The starting design is a nanobody set against a bacterial ADP-ribosyl-(dinitrogen reductase) hydrolase, or possibly one domain of it, with all three CDRs making contact.

Target: MKNLITSQSVLDHIWEKHQLRRVDVEECFLNHFESKYIEDDRTKNKTNPPTYWFISENHQSVRLKVACVFKDGHVYLKTAYPPNEVELSIYNNSK

Starting nanobody: QVQLQESGGGLVQAGGSLRLSCAASRSIDNDLHMNWYRQPPGMQRELVATIITGDLTKYADSVKGRFTISRDRARNTVYLQMNSLKPEDTGVYYCNARTFSPRLGRLVDYWGQGTQVTVSS

Folding the sequences together gives this model.
Amino acid sequence: MKNLITSQSVLDHIWEKHQLRRVDVEECFLNHFESKYIEDDRTKNKTNPPTYWFISENHQSVRLKVACVFKDGHVYLKTAYPPNEVELSIYNNSK
Amino acid sequence: QVQLQESGGGLVQAGGSLRLSCAASRSIDNDLHMNWYRQPPGMQRELVATIITGDLTKYADSVKGRFTISRDRARNTVYLQMNSLKPEDTGVYYCNARTFSPRLGRLVDYWGQGTQVTVSS
């Protein structure tokens, strides 16, 4: 995924904490056909450009939250990890 | 904003091949998905194939092994190579681009006009 930009520190973090690699994130984008992206607009966590997140699956059917920023036609990975029940509820109940 | 124009449809006998093209009015390097959908007669539009940036692909089960999605970035064009065509593949084929809109804060779909594919036995 050429327009997916990620730093080595982000890749190291998701590997160390969650045993996830870049390919897991790319599979999540491939499998995410919904238009549903949720803006992280909490005052403490607001970014410019805004951070968006969604829930999808990799090809091993592992459910994953992916957080990213969209800028200049590129997608910057912020993090990825298995979502908790609150995040699942927010995602499933949003429009 | 993008305009998409499909071409390459037509009448073909079962077992034959067609190559569909989708020309975009701008670079397609940054679209999250480029897709082919089809609408069989009297049925709802269904996803046939998808390609993300970086050329990962996914296919509907009914076309796996027979259809190949690809793109030519220099020509801003997406292709669907359709081999071993069956009468069940008959329908209008639509090109679709899914793009994140920073102004709207959401994904936006852009659609072509469609190209007819008819597979006779």

Numbering is sequential along each chain and follows no antibody scheme. The structures and binding effects are all computed, not measured, and may be mistaken.

CDR2 lies over the target's N-terminus and the helix carrying E26, F29, L30 and N31. CDR1 reaches the target's F29, F70 and G73, while CDR3 rests on its F33, S35, Y37, Y52 and F70. In the framework, binder L47 touches target F33, and binder R73 sits near the like-charged target K2.

## Variant 1: position 98

R98->N, in CDR3, is predicted to diminish binding. The arginine hydrogen-bonds to the backbone of target F33 and packs against that residue, whereas the asparagine variant cannot be placed with confidence. Asparagine can also donate hydrogen bonds, but it is probably too short here. The starting design remains the running best.

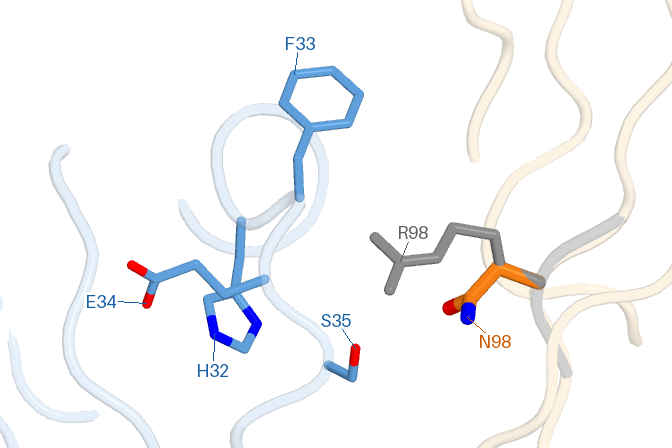
R98->N laid onto the earlier pose near target H32, F33 and S35, with the old side chain gray, the new one orange and target residues blue. Each close-up shows one of several predicted models, with close polar atoms joined by dashes; only those that persist from model to model count as bonds in the text.

## Variant 2: positions 33, 98 and 99

With H33->P, R98->K and T99->V, predicted affinity is much lower, and the set is dropped. Binder H33 and R98 normally hydrogen-bond to the target backbone at F29 and F33 respectively, while T99 has no steady contact. No reliable pose emerges. Proline cannot donate a hydrogen bond and constrains the backbone, making it a plausible but unproven culprit.

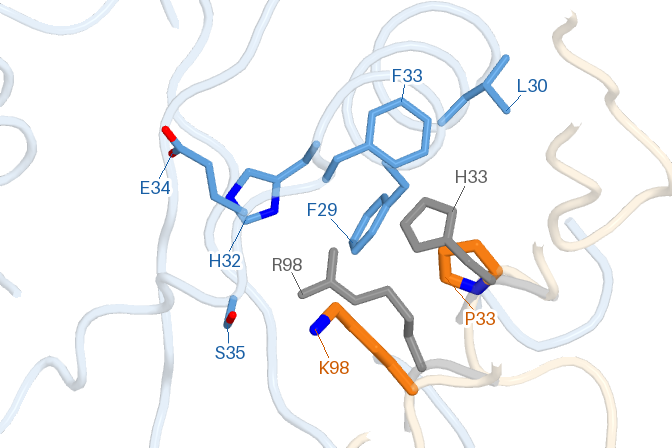
R98->K and H33->P laid onto the earlier pose, beside target F29, H32 and F33.

## Variant 3: positions 58 and 98

Combining K58->V with R98->N makes the modelled interaction much weaker. In CDR2, K58 lays its chain against target L30 and hydrogen-bonds to N31, which short, nonpolar valine could not reproduce. The variant's placement is uncertain, but it fares worse than R98->N alone, suggesting that the lysine contributes. Neither mutation is kept.

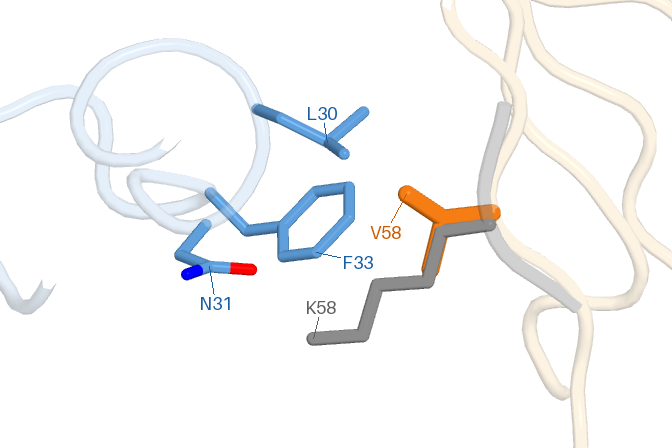
K58->V laid onto the earlier pose, with target L30, N31 and F33.

## Variant 4: positions 53, 98 and 100

T53->E, R98->T and F100->L together are expected to hurt binding and are set aside. They disturb separate patches: T53 hydrogen-bonds to target N3, R98 holds target F33, and F100 packs against target Y52 and F70. With no dependable pose, the loss cannot be traced to any one of them.

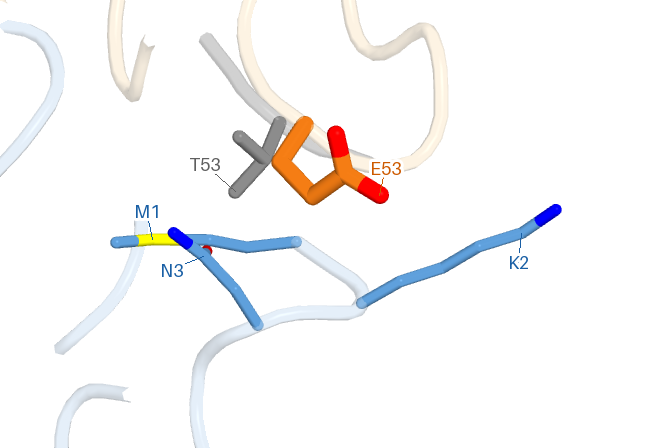
T53->E near target M1, K2 and N3.

## Variant 5: positions 32, 50 and 105

Predicted affinity is lower for L32->E, T50->D and G105->S, so the running best is unchanged. Binder L32 packs against target F70 and T50 against target F33, while G105 only grazes target Y52. The new arrangement is unresolved, but putting carboxylates beside aromatic rings may cost more in lost hydration than it returns.

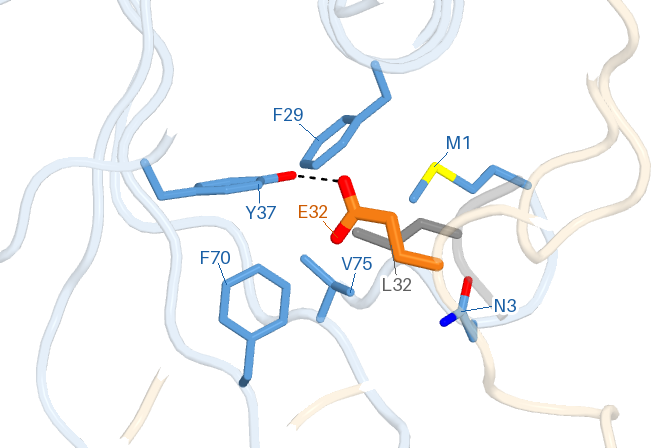
L32->E among target F29, Y37, F70 and V75.

## Variant 6: positions 30 and 52

The modelled interaction gets weaker with N30->D and I52->L, and the pair is discarded. Binder N30 rests against target G73, and I52 against target M1 and L30. One mutation adds a negative charge and the other shifts a hydrophobic branch. The model settles on no clear pose, and either change could be responsible.

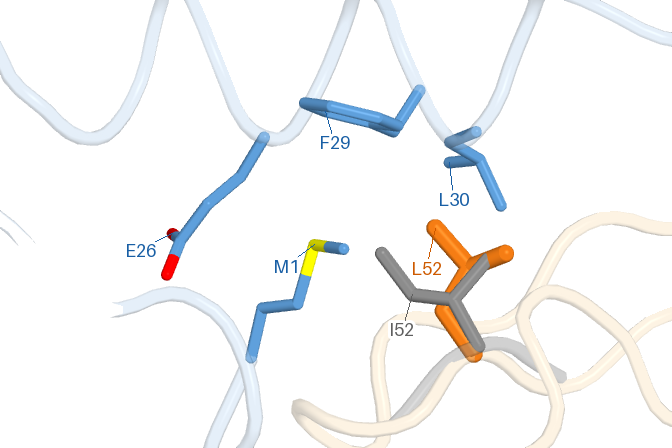
I52->L laid onto the earlier pose, facing target M1, E26, F29 and L30.

## Variant 7: position 100

F100->K is predicted to diminish binding sharply and is not retained. The phenylalanine sits against the rings of target Y52 and F70, and the lysine variant finds no convincing pose. Since this is the only change, the position evidently matters. A flexible, charged chain is probably a poor substitute for a flat, nonpolar ring in this aromatic patch.

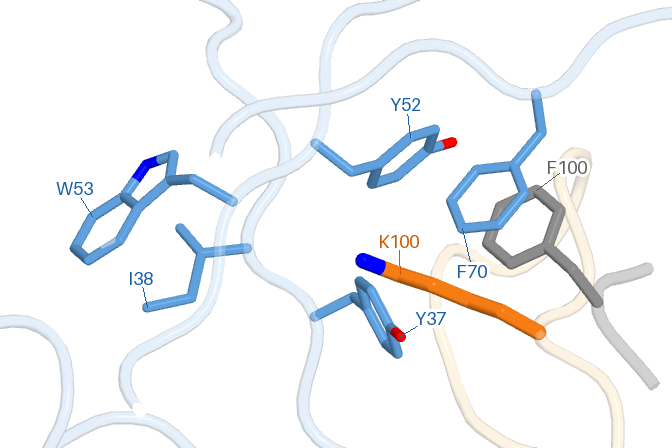
F100->K laid onto the earlier pose, near target Y37, Y52 and F70.

## Variant 8: positions 106 and 107

R106->G with L107->D is expected to hurt considerably, and neither goes forward. R106 has no persistent target contact, but L107 packs against target S35 and Y37. The variant's pose is unreliable. Aspartate would replace a greasy contact with a charge, and glycine could loosen CDR3, so both may contribute.

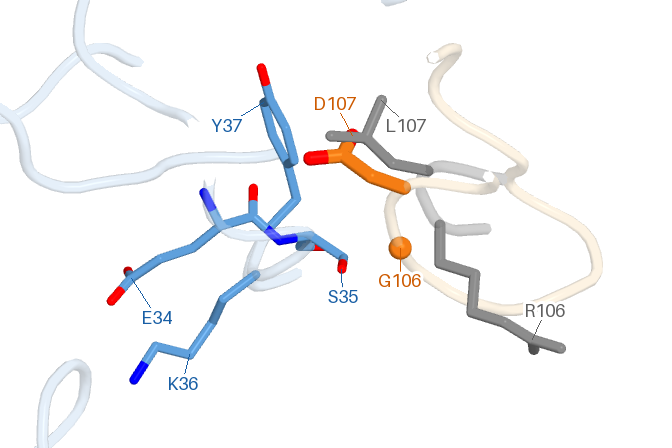
L107->D and R106->G laid onto the earlier pose, along target E34, S35, K36 and Y37.

## Variant 9: positions 32 and 100

L32->F and F100->Y give a weaker modelled interaction, leaving the starting design in place. Both original side chains touch target F70, and both replacements are larger. They may crowd one another, or the tyrosine hydroxyl may lack a partner, though without a trustworthy pose these are only guesses.

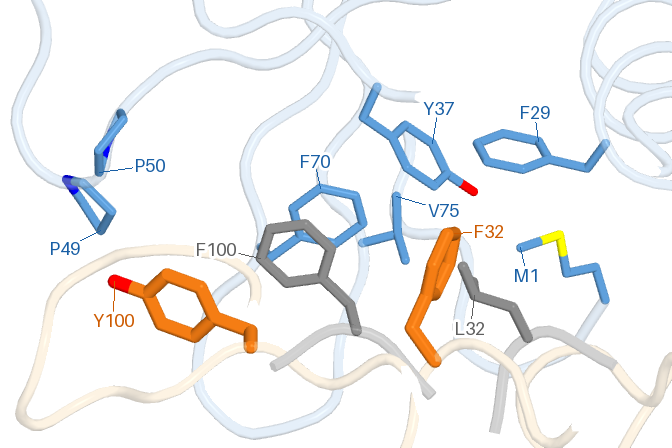
L32->F and F100->Y, with target F29, Y37, F70 and V75.

## Variant 10: position 52

For I52->A, predicted affinity is lower, and isoleucine stays. It packs against target M1 and L30, a hydrophobic surface that alanine's lone methyl is unlikely to cover. The variant's position on the target is poorly defined, but the result suggests that this spot needs some nonpolar bulk.

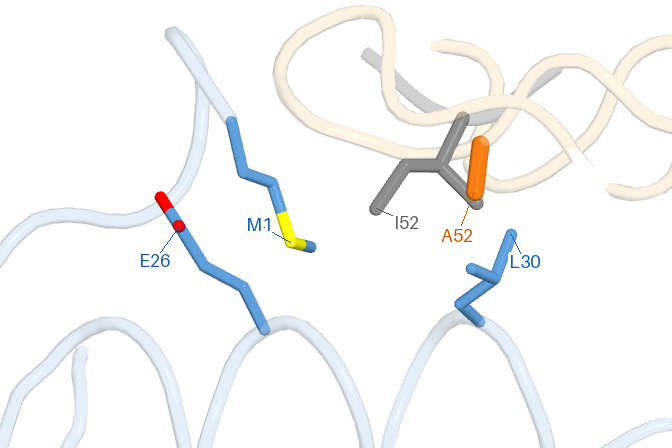
I52->A laid onto the earlier pose, opposite target M1, E26 and L30.

## Variant 11: positions 33 and 53

H33->Y with T53->W is predicted to boost binding, and this becomes the running best. The tyrosine keeps histidine's hydrogen bond to the backbone of target F29, adds one to the backbone of target H32, and packs against F29. The tryptophan gives up threonine's hydrogen bond to target N3 but spreads over M1, K2, N3, L4 and F29, while binder I52 loses touch with target M1. Broader packing probably explains the gain, although the two mutations' shares cannot be separated.

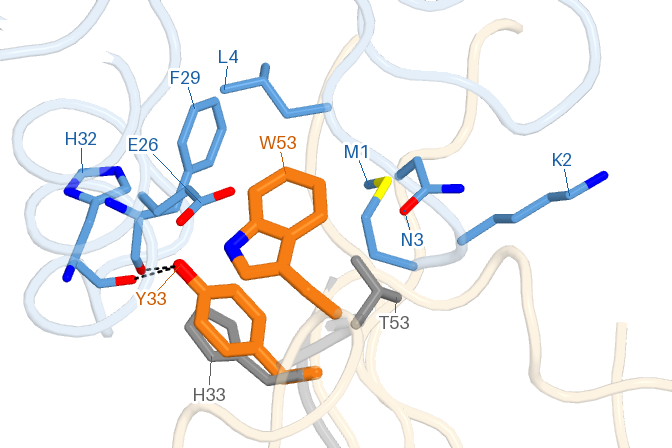
T53->W and H33->Y against target M1 through L4, F29 and H32.

## Variant 12: positions 28 and 52

Adding I28->T and I52->Y makes the modelled interaction far weaker, so both are dropped. Binder I28 has no steady contact, whereas I52 packs against target L30. No firm pose is found. Tyrosine may be too bulky next to binder W53, but an effect of the threonine on CDR1's shape cannot be excluded.

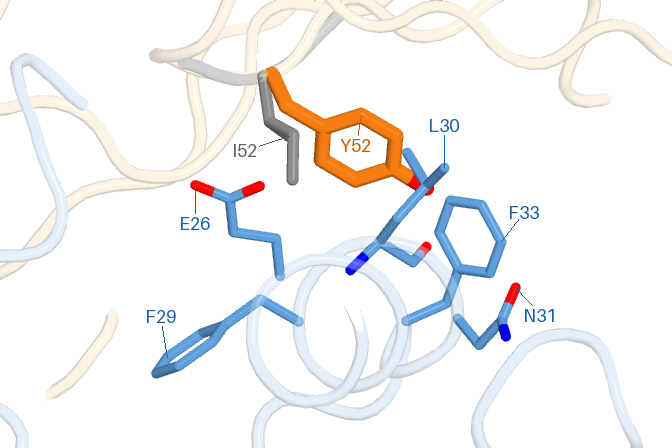
I52->Y laid onto the earlier pose, near target E26, F29, L30 and N31.

## Variant 13: positions 52, 53 and 98

Predicted affinity is higher with I52->L, W53->S and R98->K, and all three enter the running best. Leucine extends the packing from target L30 to M1, E26 and F29. Serine surrenders tryptophan's broad coverage but hydrogen-bonds to target N3 and its backbone, while its own main chain pairs with that of target K2. Lysine packs against target F33 in place of arginine's backbone hydrogen bond.

Elsewhere, binder Y33 trades its bond to target H32 for packing on target F33, and binder R73 comes up against target K2. Binder K58 and L107 lose contact with target F33 and S35 respectively. The small serine may let CDR2 sit closer while leucine covers the hydrophobic surface. Both I52->L and R98->K appeared earlier in losing sets, so those results did not rule them out.

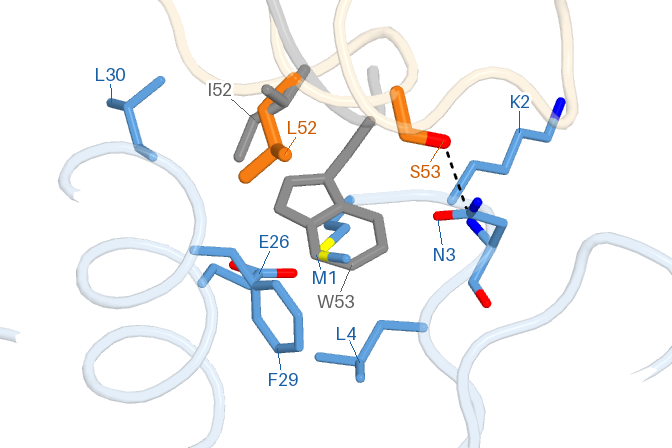
W53->S and I52->L beside target M1 through L4, E26, F29 and L30.

## Variant 14: position 31

D31->A, in CDR1, is expected to help and is carried forward. The aspartate only brushes target N3, and the alanine has no steady contact. Binder L56 gains packing on target M1, while binder R73 and K98 stop packing on target K2 and F33 respectively. These shifts do not clearly explain the gain. Removing an unpaired charge near the interface, or subtly reshaping the loop, might.

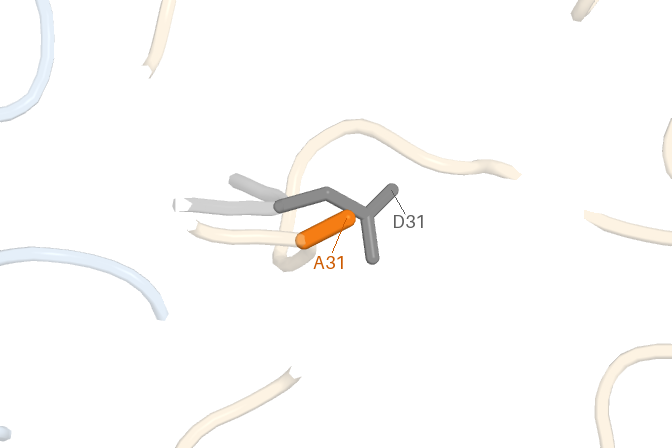
D31->A, with no target residue close enough to be drawn.

## Variant 15: position 100

The modelled interaction gets weaker with F100->M, so phenylalanine is retained. In the running best, its ring packs against target Y37, Y52 and F70. Methionine keeps F70 but leaves both tyrosines for G73 and H74. Binder K98 and L107 pick up packing on target F33 and F70 respectively, without making up the loss. Hydrophobicity alone seems insufficient, and the ring's shape probably counts.

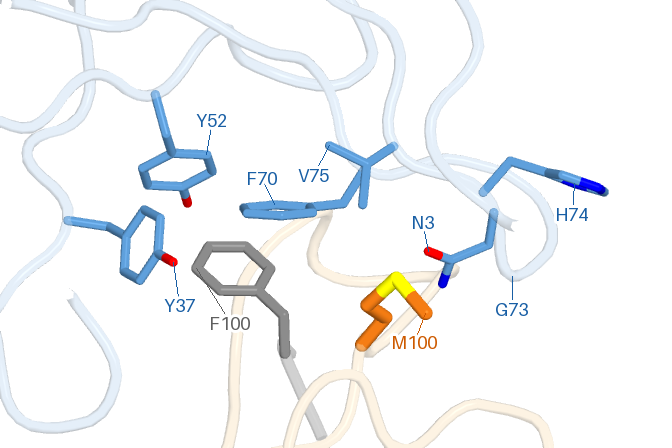
F100->M among target Y37, Y52, F70, G73 and H74.

## Variant 16: positions 33, 52 and 53

Y33->P, L52->I and S53->T are predicted to diminish binding greatly and are not adopted. The original residues grip the target's N-terminus and the helix around F29, and the variant has no well-defined pose. Isoleucine and threonine merely restore starting residues, whereas proline cannot make tyrosine's hydrogen bond to the backbone of target F29. Proline here has now accompanied two large losses, though never as the only change.

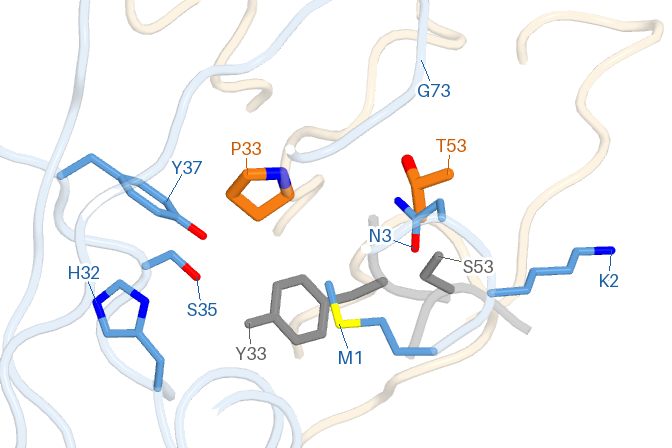
S53->T and Y33->P, with target M1, K2, N3 and H32.

## Variant 17: position 98

K98->N is expected to hurt, and lysine stays. It has no steady contact in the running best, and asparagine merely skims target S35. The larger change is nearby: binder F100 loses target Y37 and Y52, although binder L107 gains target F70. Asparagine has now fared worse than both arginine and lysine, so a long, basic side chain may help hold CDR3 in position even without a lasting contact of its own.

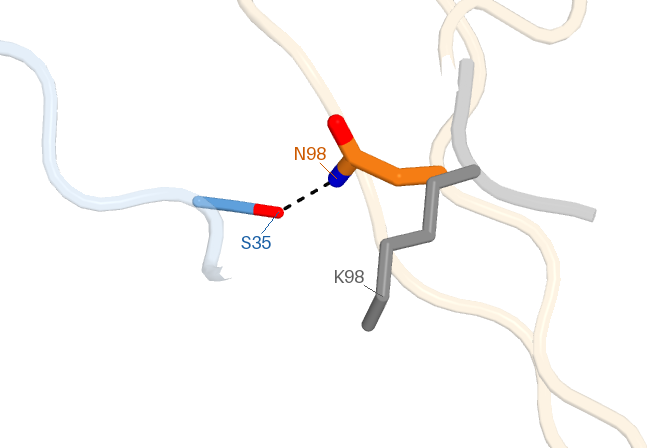
K98->N near target S35.

## The resulting design

The best design overall is variant 14, which differs from the start by D31->A, H33->Y, I52->L, T53->S and R98->K. Its predicted affinity is much higher, and its interface is modelled with confidence.

Final nanobody: QVQLQESGGGLVQAGGSLRLSCAASRSIDNALYMNWYRQPPGMQRELVATILSGDLTKYADSVKGRFTISRDRARNTVYLQMNSLKPEDTGVYYCNAKTFSPRLGRLVDYWGQGTQVTVSS

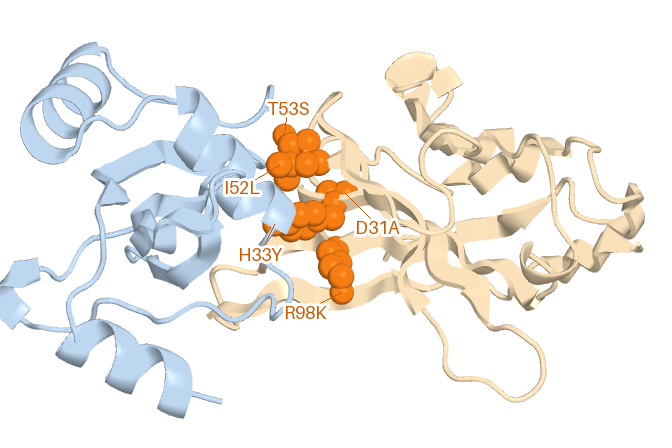
The final complex, with the target pale blue, the binder pale orange and the side chains that differ from the start as orange spheres.

## What this target wants

The predictions favor a phenylalanine at binder position 100, seated against target Y37, Y52 and F70. It is supported by L107 on target S35 and Y37, and by a hydrogen bond from the P102 backbone to target Y52. Position 98 does best with a long, basic side chain.

Around the target's helix and N-terminus, they favor a medium-sized aliphatic residue at binder position 52, covering target M1, F29 and L30, with L56 alongside on M1 and E26. Tyrosine at binder position 33 both packs against target F29 and bonds to its backbone, serine at 53 hydrogen-bonds to target N3, and K58 reaches target N31. The tyrosine, serine and L52 arrived in combinations, so their individual contributions remain uncertain. At binder position 31, alanine is preferred to aspartate.

The clearest things to avoid, each predicted to weaken binding on its own, are lysine or methionine at binder position 100, asparagine at 98 and alanine at 52. Combined mutations also argue, less firmly, against proline at 33, tyrosine at 52, valine at 58 and acidic residues at the packing positions 32, 50 and 107.